# Recognition of 5-hydroxyisourate hydrolase by a nanobody

The target is 5-hydroxyisourate hydrolase, an enzyme of uric acid breakdown.

Target sequence: MSTLSTHVLDTSTGRPAEGLSLTLEARSGEDFRELSRGVTNADGRVKDLSGANTKLQPGVYRLTFDTGAWFQARGQRGFYPYVQVVFEVTATDEHYHVPLLLSPFGFSTYRGS

Its site combines strands and loops. One stretch, from His7 to Pro16, offers exposed backbone and small nonpolar surfaces. Asp43, Arg45 and Lys47 form a charged patch, while His97, Pro99 and Leu101 lie near the C-terminal tail, Tyr110 to Ser113.

The binder is a 121-residue nanobody, numbered sequentially rather than by an antibody scheme.

Starting sequence: QLQLVESGGGLVQPGGSLRLSCAASGFTLSKYAMAWVRQPHGKGLEYIATILPGGDGTWYSDSVKGRFTISRDNAKNTLYLQMNSLKPEDTAMYYCARLDDFPLGDDDEYKGQGTQVTVSS

Modelled complex:
Amino acid sequence: MSTLSTHVLDTSTGRPAEGLSLTLEARSGEDFRELSRGVTNADGRVKDLSGANTKLQPGVYRLTFDTGAWFQARGQRGFYPYVQVVFEVTATDEHYHVPLLLSPFGFSTYRGS
Amino acid sequence: QLQLVESGGGLVQPGGSLRLSCAASGFTLSKYAMAWVRQPHGKGLEYIATILPGGDGTWYSDSVKGRFTISRDNAKNTLYLQMNSLKPEDTAMYYCARLDDFPLGDDDEYKGQGTQVTVSS
């Protein structure tokens, strides 16, 4: 089964986004069910979101970054109350890295390594 | 084994230019998100420029936007940072890194040698 990590970089400052909350969900029918939660560390990373003893099966997942609260805690305003990235896991034993390059009024994501 | 070797630093006057190079071995540079990261003496690391895999997506921190340009030469497996209009506040040790892998911390394994840039009159 596959694993998942992320990295959040505040691109306006060039600093990792420490302390940003995020939630991983799996699609079940027409809904999403929460699998795990994480908070980015001092490097802006969560190394494994798939859970301590559970790896991801093939399927559709949604990663929600609580970006609005993160900016607000820093005394800043951002355009996005939160950012959601929906992606598909097709492999049974790969690592998926889904980072977020975040600024107050823009973001980018990509499949990393 | 992965290896990244920075070069091209030196002493330069304010307003001057330098071009940093980062020779990669052990992996194909163009397949990974790459970054230039700098560390002023006694300060934390700052990600200043990134280049995304497979494309021309680039990003720059506000402190260097318009003055610095990240690029790569796939045939040489080498990453570059062209630095123009240098200011004293650009003085730092400069590292290249795979963006997804470069940990912050005090562990010497993760902090290669880097290349020193000093901007001073």
């Amino acid at each position: 089964m596959s694993t998942l990590s992320t990295h959040v970089l505040d691109t306006s400052t060039g600093r990792p986004a420490e302390g940003l909350s995020l939630t991983l969900e799996a699609r079940s029918g027409e809904d999403f069910r929460e699998l795990s939660r994480g908070v980015t560390n001092a490097d802006g990373r969560v190394k494994d979101l798939s859970g301590a003893n559970t790896k991801l099966q093939p399927g559709v997942y949604r990663l929600t970054f609580d970006t609005g609260a993160w900016f607000q805690a820093r005394g800043q305003r951002g355009f996005y109350p939160y950012v959601q990235v929906v992606f598909e896991v097709t492999a049974t034993d790969e690592h998926y890295h889904v980072p977020l390059l975040l600024s107050p009024f823009g973001f980018s994501t990509y499949r990393g390594s | 084994q992965l290896q990244l070797v920075e070069s091209g630093g030196g002493l330069v006057q304010p307003g001057g230019s330098l071009r940093l190079s980062c020779a990669a071995s052990g992996f194909t540079l163009s397949k990974y998100a790459m970054a230039w990261v700098r560390q002023p003496h006694g300060k934390g690391l700052e990600y200043i420029a990134t280049i995304l895999p497979g494309g021309d997506g680039t990003w720059y921190s506000d402190s260097v936007k318009g003055r610095f340009t990240i690029s790569r030469d796939n045939a040489k497996n080498t990453l570059y940072l062209q630095m123009n209009s240098l200011k004293p506040e650009d003085t730092a040790m400069y590292y290249c890194a795979r963006l997804d892998d470069f940990p912050l911390g005090d562990d010497d394994e993760y902090k290669g040698q880097g290349t020193q840039v000093t901007v001073s009159s």

Every structure and every effect on binding described here is predicted by computation, not measured. Each variant is made from, and compared with, the best design so far, called the parent. All changes are in the binder.

## The charged patch and the C-terminal tail

The first variant is p.Leu52Ile/p.Leu104Glu. Binder Leu52 rests against target Tyr110, while Leu104, in the CDR3 loop, touches target Pro16 and hydrogen-bonds through its backbone to Asp43. In silico, affinity improves over the parent, and both changes are carried forward.

Ile52 keeps the contact with Tyr110. Glu104 gives up Pro16 but retains the backbone bond, and adds a hydrogen bond to target Asn41 and a salt bridge to Lys47. These may offset its closeness to the like-charged Asp43, although neither change can be credited alone.

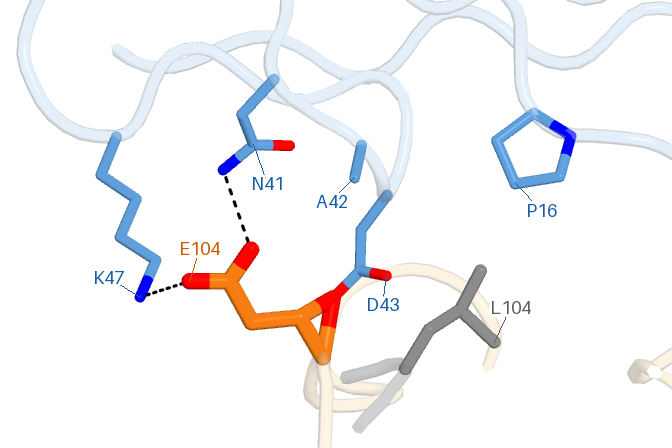
The change p.Leu104Glu, old side chain gray and new orange, with target Pro16, Asn41, Ala42, Asp43 and Lys47 in blue. Throughout, dashed lines are the polar contacts of just the one model drawn; a bond that most other predictions lack is treated as absent in the text.

Next comes p.Ala33Met/p.Asp100Ser. Binder Ala33 lies against target Tyr110. Binder Asp100 touches target His97 and Gly112, hydrogen-bonds to Tyr110 and the Ser113 backbone, and bonds through its own backbone to Arg45. Under these changes, predicted affinity moves sharply downward. The variant cannot be placed reliably on the target. Crowding at 33, lost polar bonds at 100, or both could be responsible.

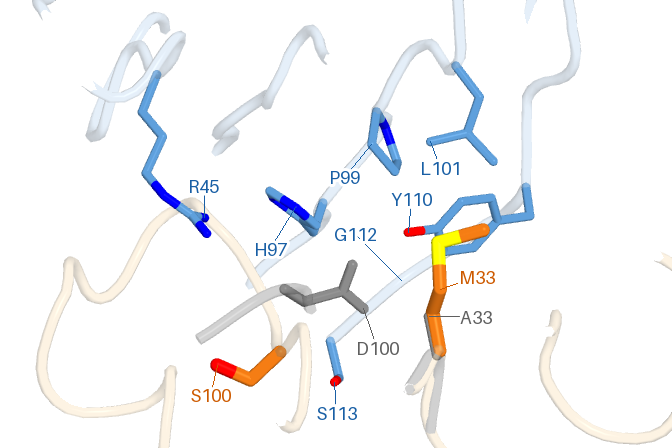
The p.Ala33Met/p.Asp100Ser variant laid onto the parent's pose, with target Arg45, His97, Pro99, Leu101, Tyr110, Gly112 and Ser113.

The change p.Tyr32His replaces a ring that leans on target Ser113. Introduced into this binder, it is computed to be about neutral for binding and is not kept. His32 hydrogen-bonds to the same serine, apparently exchanging one modest contact for another of similar worth.

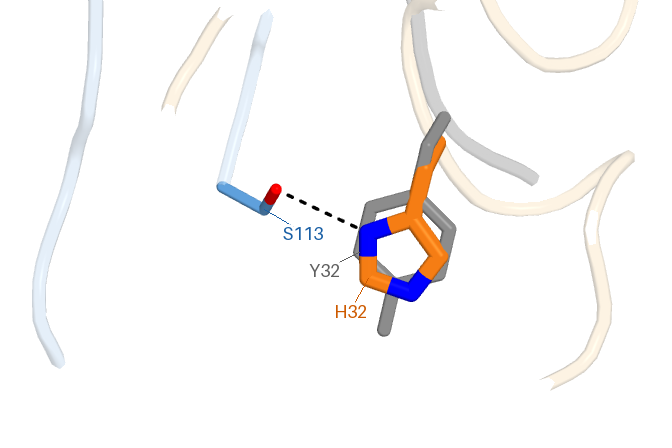
The change p.Tyr32His beside target Ser113.

With p.Glu104Ile, a nonpolar side chain replaces the glutamate that meets target Asn41, Asp43 and Lys47. By prediction, this probably makes no difference to binding, and Glu104 stays. Ile104 rests on target Pro16 and Asp43 and keeps the backbone bond, while binder Trp59 gains a hydrogen bond to target Ser108. Nonpolar contact and relief from charge repulsion may compensate for the lost salt bridge.

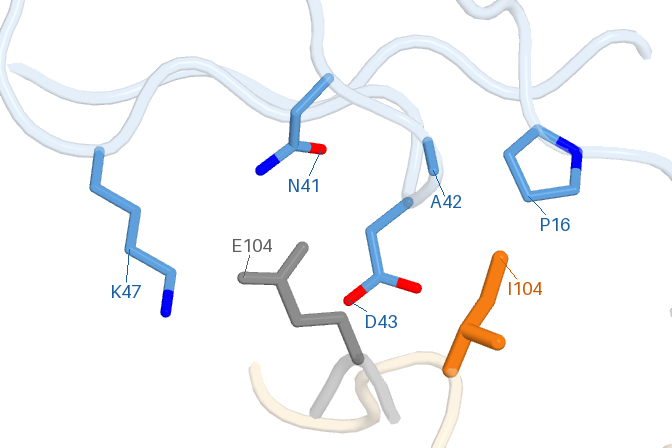
The change p.Glu104Ile with target Pro16, Asn41, Ala42, Asp43 and Lys47.

The variant p.Asp100Leu alters only the aspartate that bonds to target Arg45, Tyr110 and Ser113. It leaves the modelled hold on the target far looser than the parent's, and no dependable binding geometry emerges. Leucine branches like aspartate but its side chain cannot hydrogen-bond, which suggests that shape alone is insufficient here.

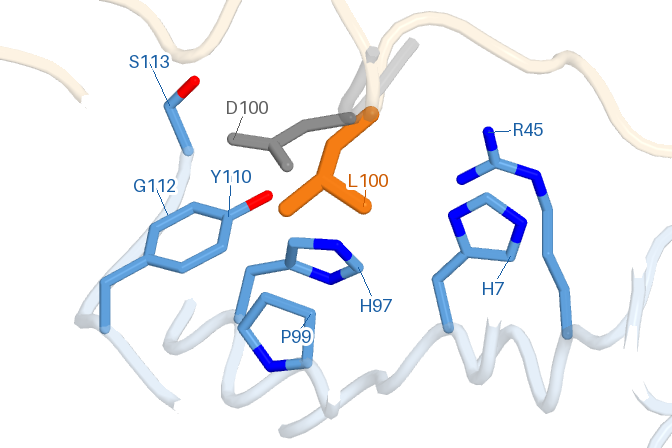
The p.Asp100Leu variant laid onto the parent's pose, with target residues including Arg45, His97, Tyr110 and Ser113.

In p.Ala33Ile, the methyl group that touches target Tyr110 becomes a branched side chain. The change merits attention because it greatly impairs predicted binding. The binder's placement becomes uncertain, so crowding is only an inference, but there may be little room beside the target's ring.

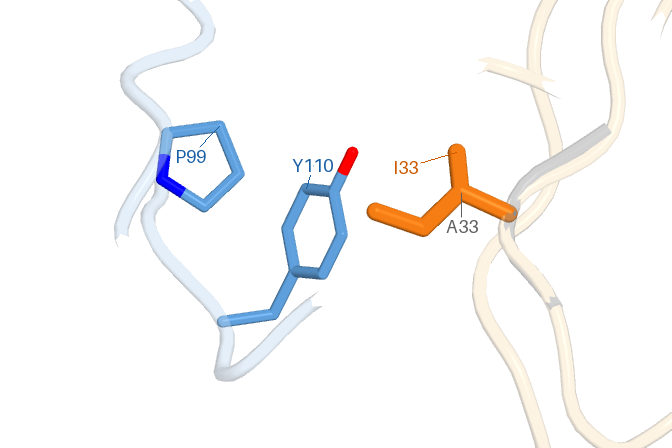
The p.Ala33Ile variant laid onto the parent's pose, with target Pro99 and Tyr110.

The change p.Asp101Tyr concerns a residue that only grazes target Arg45 and Ser113. In silico, affinity declines steeply relative to the parent, and the model yields no trustworthy complex. Such slight contacts do not explain the loss. Perhaps the aspartate supports the shape of CDR3, or the tyrosine cannot be accommodated.

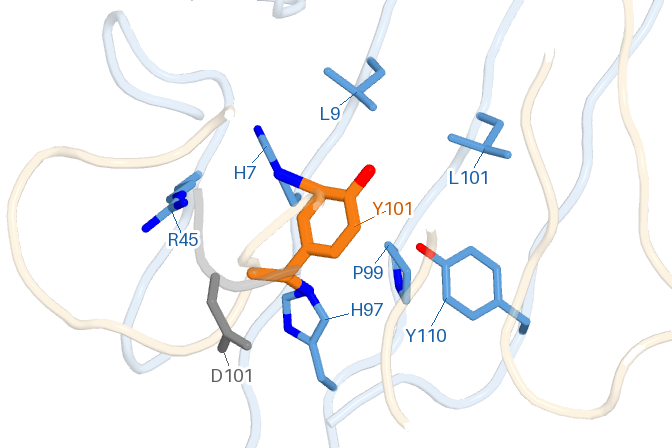
The change p.Asp101Tyr with target His7, Leu9, Arg45, His97, Pro99, Leu101 and Tyr110.

## The flank of CDR2 and the CDR3 loop

The variant p.Thr58Ser removes a methyl group from a residue that has no lasting contact with the target. Under this change, computed affinity moves upward, and the variant becomes the parent. Ser58 makes no stable contact either, so the interface offers no direct explanation.

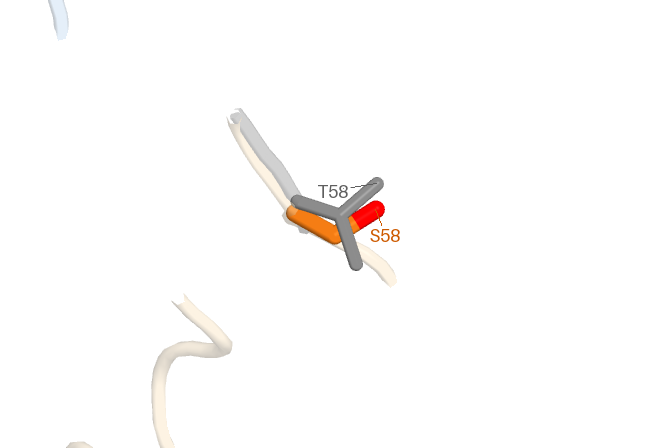
The change p.Thr58Ser, with no target residue near enough to be drawn.

In p.Pro103Glu, an acid replaces a proline that brushes target Asp43 and Arg45. Introduced into this binder, the change is a predicted improvement for binding and is carried forward.

Glu103 lies against target Arg45 and forms a salt bridge with Lys47. Its neighbor Glu104 gains a salt bridge to target Arg15, while binder Glu46 loses contact with target Gly14. Pairing two acids with two basic residues plausibly outweighs repulsion from target Asp43, and removing the proline may also let the loop adjust.

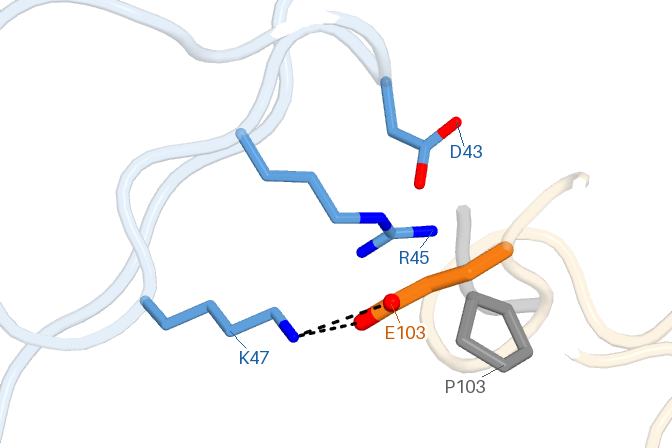
The change p.Pro103Glu with target Asp43, Arg45 and Lys47.

The change p.Asp100Trp puts the largest side chain where aspartate meets target Arg45, His97 and the tail. The prediction is that it impairs binding severely. No reliable arrangement of the partners is found. The indole lacks the charge and hydrogen-bond acceptors of a carboxylate, and is probably too bulky as well.

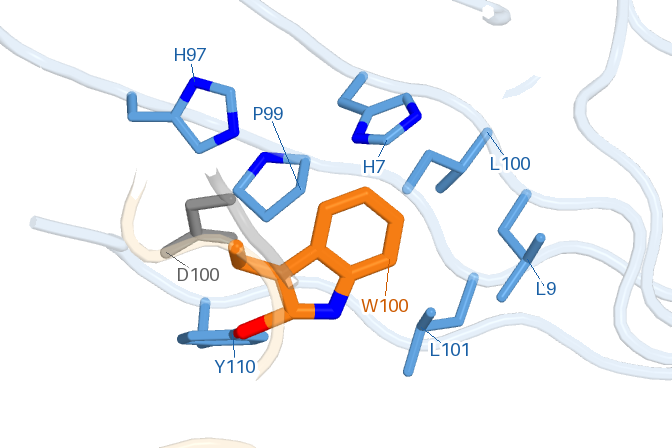
The change p.Asp100Trp with target His7, Leu9, His97, Pro99, Leu100, Leu101 and Tyr110.

The variant p.Leu99Val shortens a residue whose backbone hydrogen-bonds to target Arg45. It leaves the expected hold on the target looser than the parent's. Val99 preserves that bond, but binder Glu103 no longer rests on Arg45. Branching nearer the backbone may shift the loop enough to disturb this contact.

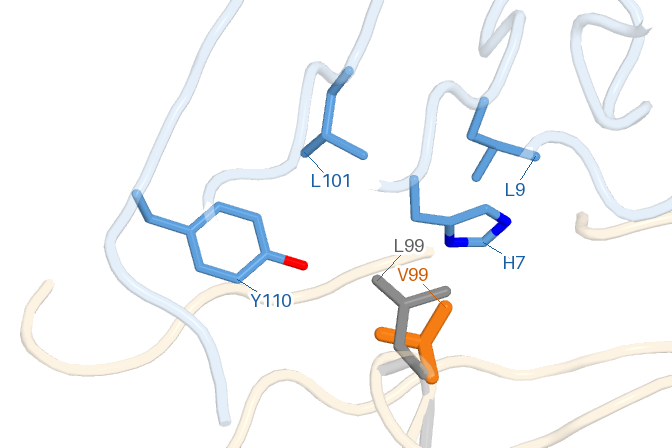
The change p.Leu99Val with target His7, Leu9, Leu101 and Tyr110.

With p.Phe102Tyr, a hydroxyl is added to another residue that bonds to target Arg45 through its backbone. The change is instructive because it scarcely moves predicted binding, and Phe102 stays. Tyr102 makes the same bond, and its hydroxyl appears to find no partner on the target.

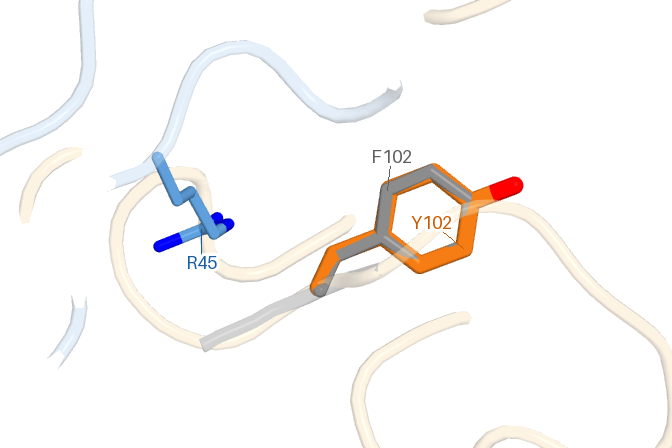
The change p.Phe102Tyr beside target Arg45.

In p.Leu99His, a polar ring replaces the leucine whose backbone engages target Arg45. In silico, affinity declines relative to the parent. His99 keeps the backbone bond and adds a hydrogen bond to target Tyr110, yet binder Glu103 again loses its contact with Arg45. Together with the valine result, this suggests that leucine's shape helps seat the loop, a role that an extra hydrogen bond does not replace.

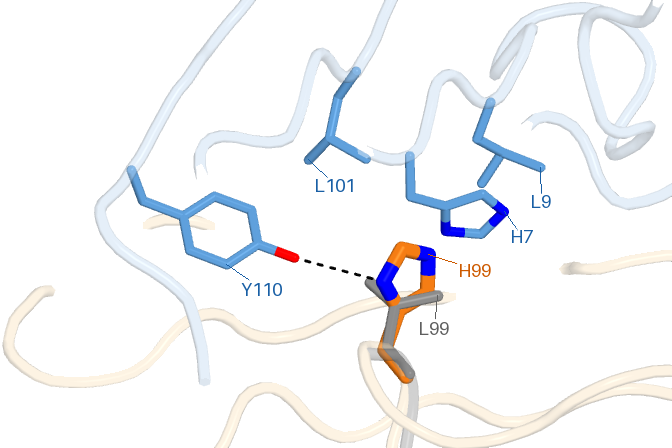
The change p.Leu99His with target His7, Leu9, Leu101 and Tyr110.

## Around the target's Tyr110 and Thr11

The change p.Pro53Glu replaces a CDR2 proline that sits against target Tyr110. Under it, modelled affinity moves far downward. Glu53 only skims target Arg111 and Ser113, forming no salt bridge, while binder Glu46 regains contact with target Gly14. An unpaired charge near the target's terminal carboxylate may be costly, perhaps compounded by the lost packing.

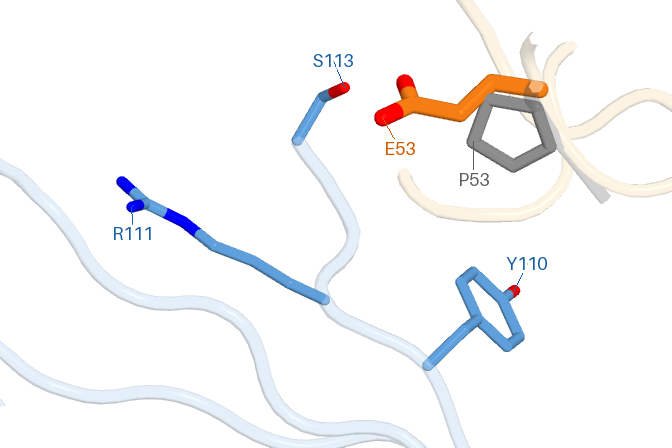
The change p.Pro53Glu with target Tyr110, Arg111 and Ser113.

The variant p.Trp59Pro exchanges a tryptophan that, in this parent, touches target Thr11, Leu101 and Ser108 and hydrogen-bonds to the last of these. Introduced into this binder, the change is a computed improvement for binding, and the variant becomes the parent.

Pro59 keeps the contacts with Thr11 and Leu101 but loses Ser108, and binder Pro53 eases away from target Tyr110. The contacts alone do not account for the gain. A compact ring that restricts the backbone may simply fit this surface with less strain.

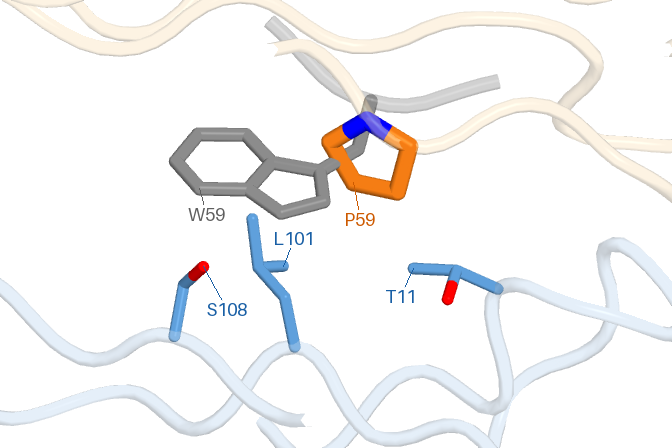
The change p.Trp59Pro with target Thr11, Leu101 and Ser108.

In p.Asp100Asn, an acid becomes an amide of nearly the same size. The parent's aspartate touches target His97, Tyr110 and Gly112, and hydrogen-bonds to Arg45, Tyr110 and both the side chain and backbone of Ser113. The change leaves the predicted hold on the target much looser.

Asn100 retains the bonds to Arg45 and Tyr110 and the contact with His97, but loses Gly112, Ser113 and the packing against Tyr110. Since even this close analogue fares poorly, the carboxylate itself probably secures the target's tail.

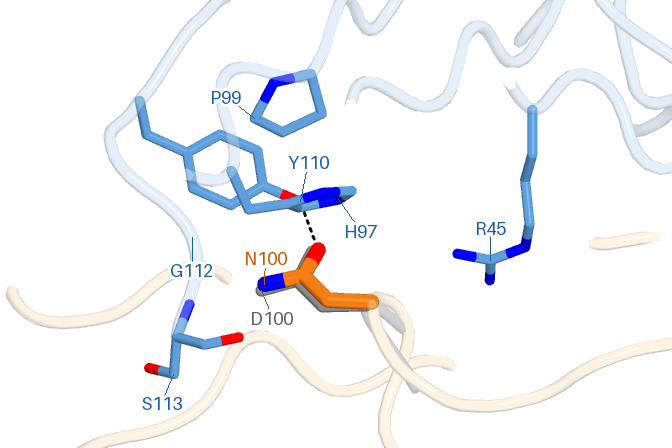
The change p.Asp100Asn with target Arg45, His97, Pro99, Tyr110, Gly112 and Ser113.

The change p.Pro53Leu replaces a proline that now makes only glancing contact with target Tyr110. By prediction, it probably makes no difference to binding, and Pro53 stays. Leu53 just reaches target Arg111. This tolerance suggests that glutamate's charge was the earlier difficulty, although the two variants have different parents.

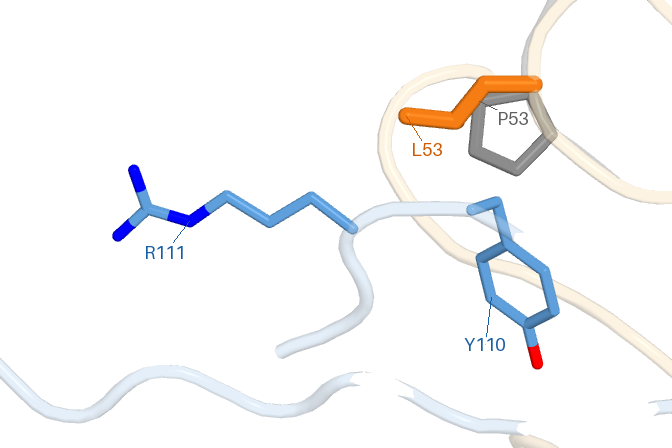
The change p.Pro53Leu with target Tyr110 and Arg111.

## The whole interface

The best design overall carries p.Leu52Ile/p.Thr58Ser/p.Trp59Pro/p.Pro103Glu/p.Leu104Glu. It is predicted to bind far better than the starting nanobody, and its interface is modelled with confidence.

Final sequence: QLQLVESGGGLVQPGGSLRLSCAASGFTLSKYAMAWVRQPHGKGLEYIATIIPGGDGSPYSDSVKGRFTISRDNAKNTLYLQMNSLKPEDTAMYYCARLDDFEEGDDDEYKGQGTQVTVSS

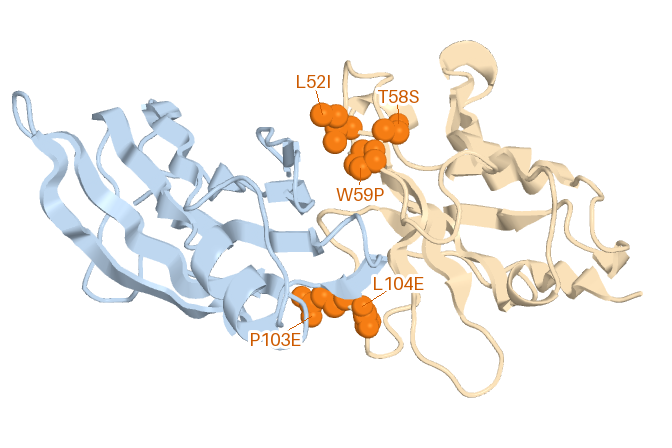
The final complex, target pale blue and binder pale orange, with side chains that differ from the start as orange spheres.

The predictions favor, above all, an aspartate at binder position 100 to engage the target's tail. Leucine, tryptophan and even asparagine are very costly there. They also favor a small alanine at 33 against target Tyr110, which the aliphatic residue at 52 touches too, along with keeping binder Leu99 and Asp101.

Backbone hydrogen bonds carry much of the remaining interface: binder residues 99, 100 and 102 bond to target Arg45, and binder Leu45, Tyr47 and Asp62 bond to target Arg15, Gly14 and Ser12, respectively. At the charged patch, the models favor glutamate at 103, paired with target Lys47. Glutamate at 104 reaches target Arg15, though isoleucine serves equally well in an earlier parent. Serine at 58 and proline at 59 are preferred for reasons the contacts leave open.

Histidine at 32, leucine at 53 and tyrosine at 102 are tolerated without predicted gain. The changes to avoid, on this evidence, are bulk at 33, an acid at 53, valine or histidine at 99, tyrosine at 101, and loss of the carboxylate at 100.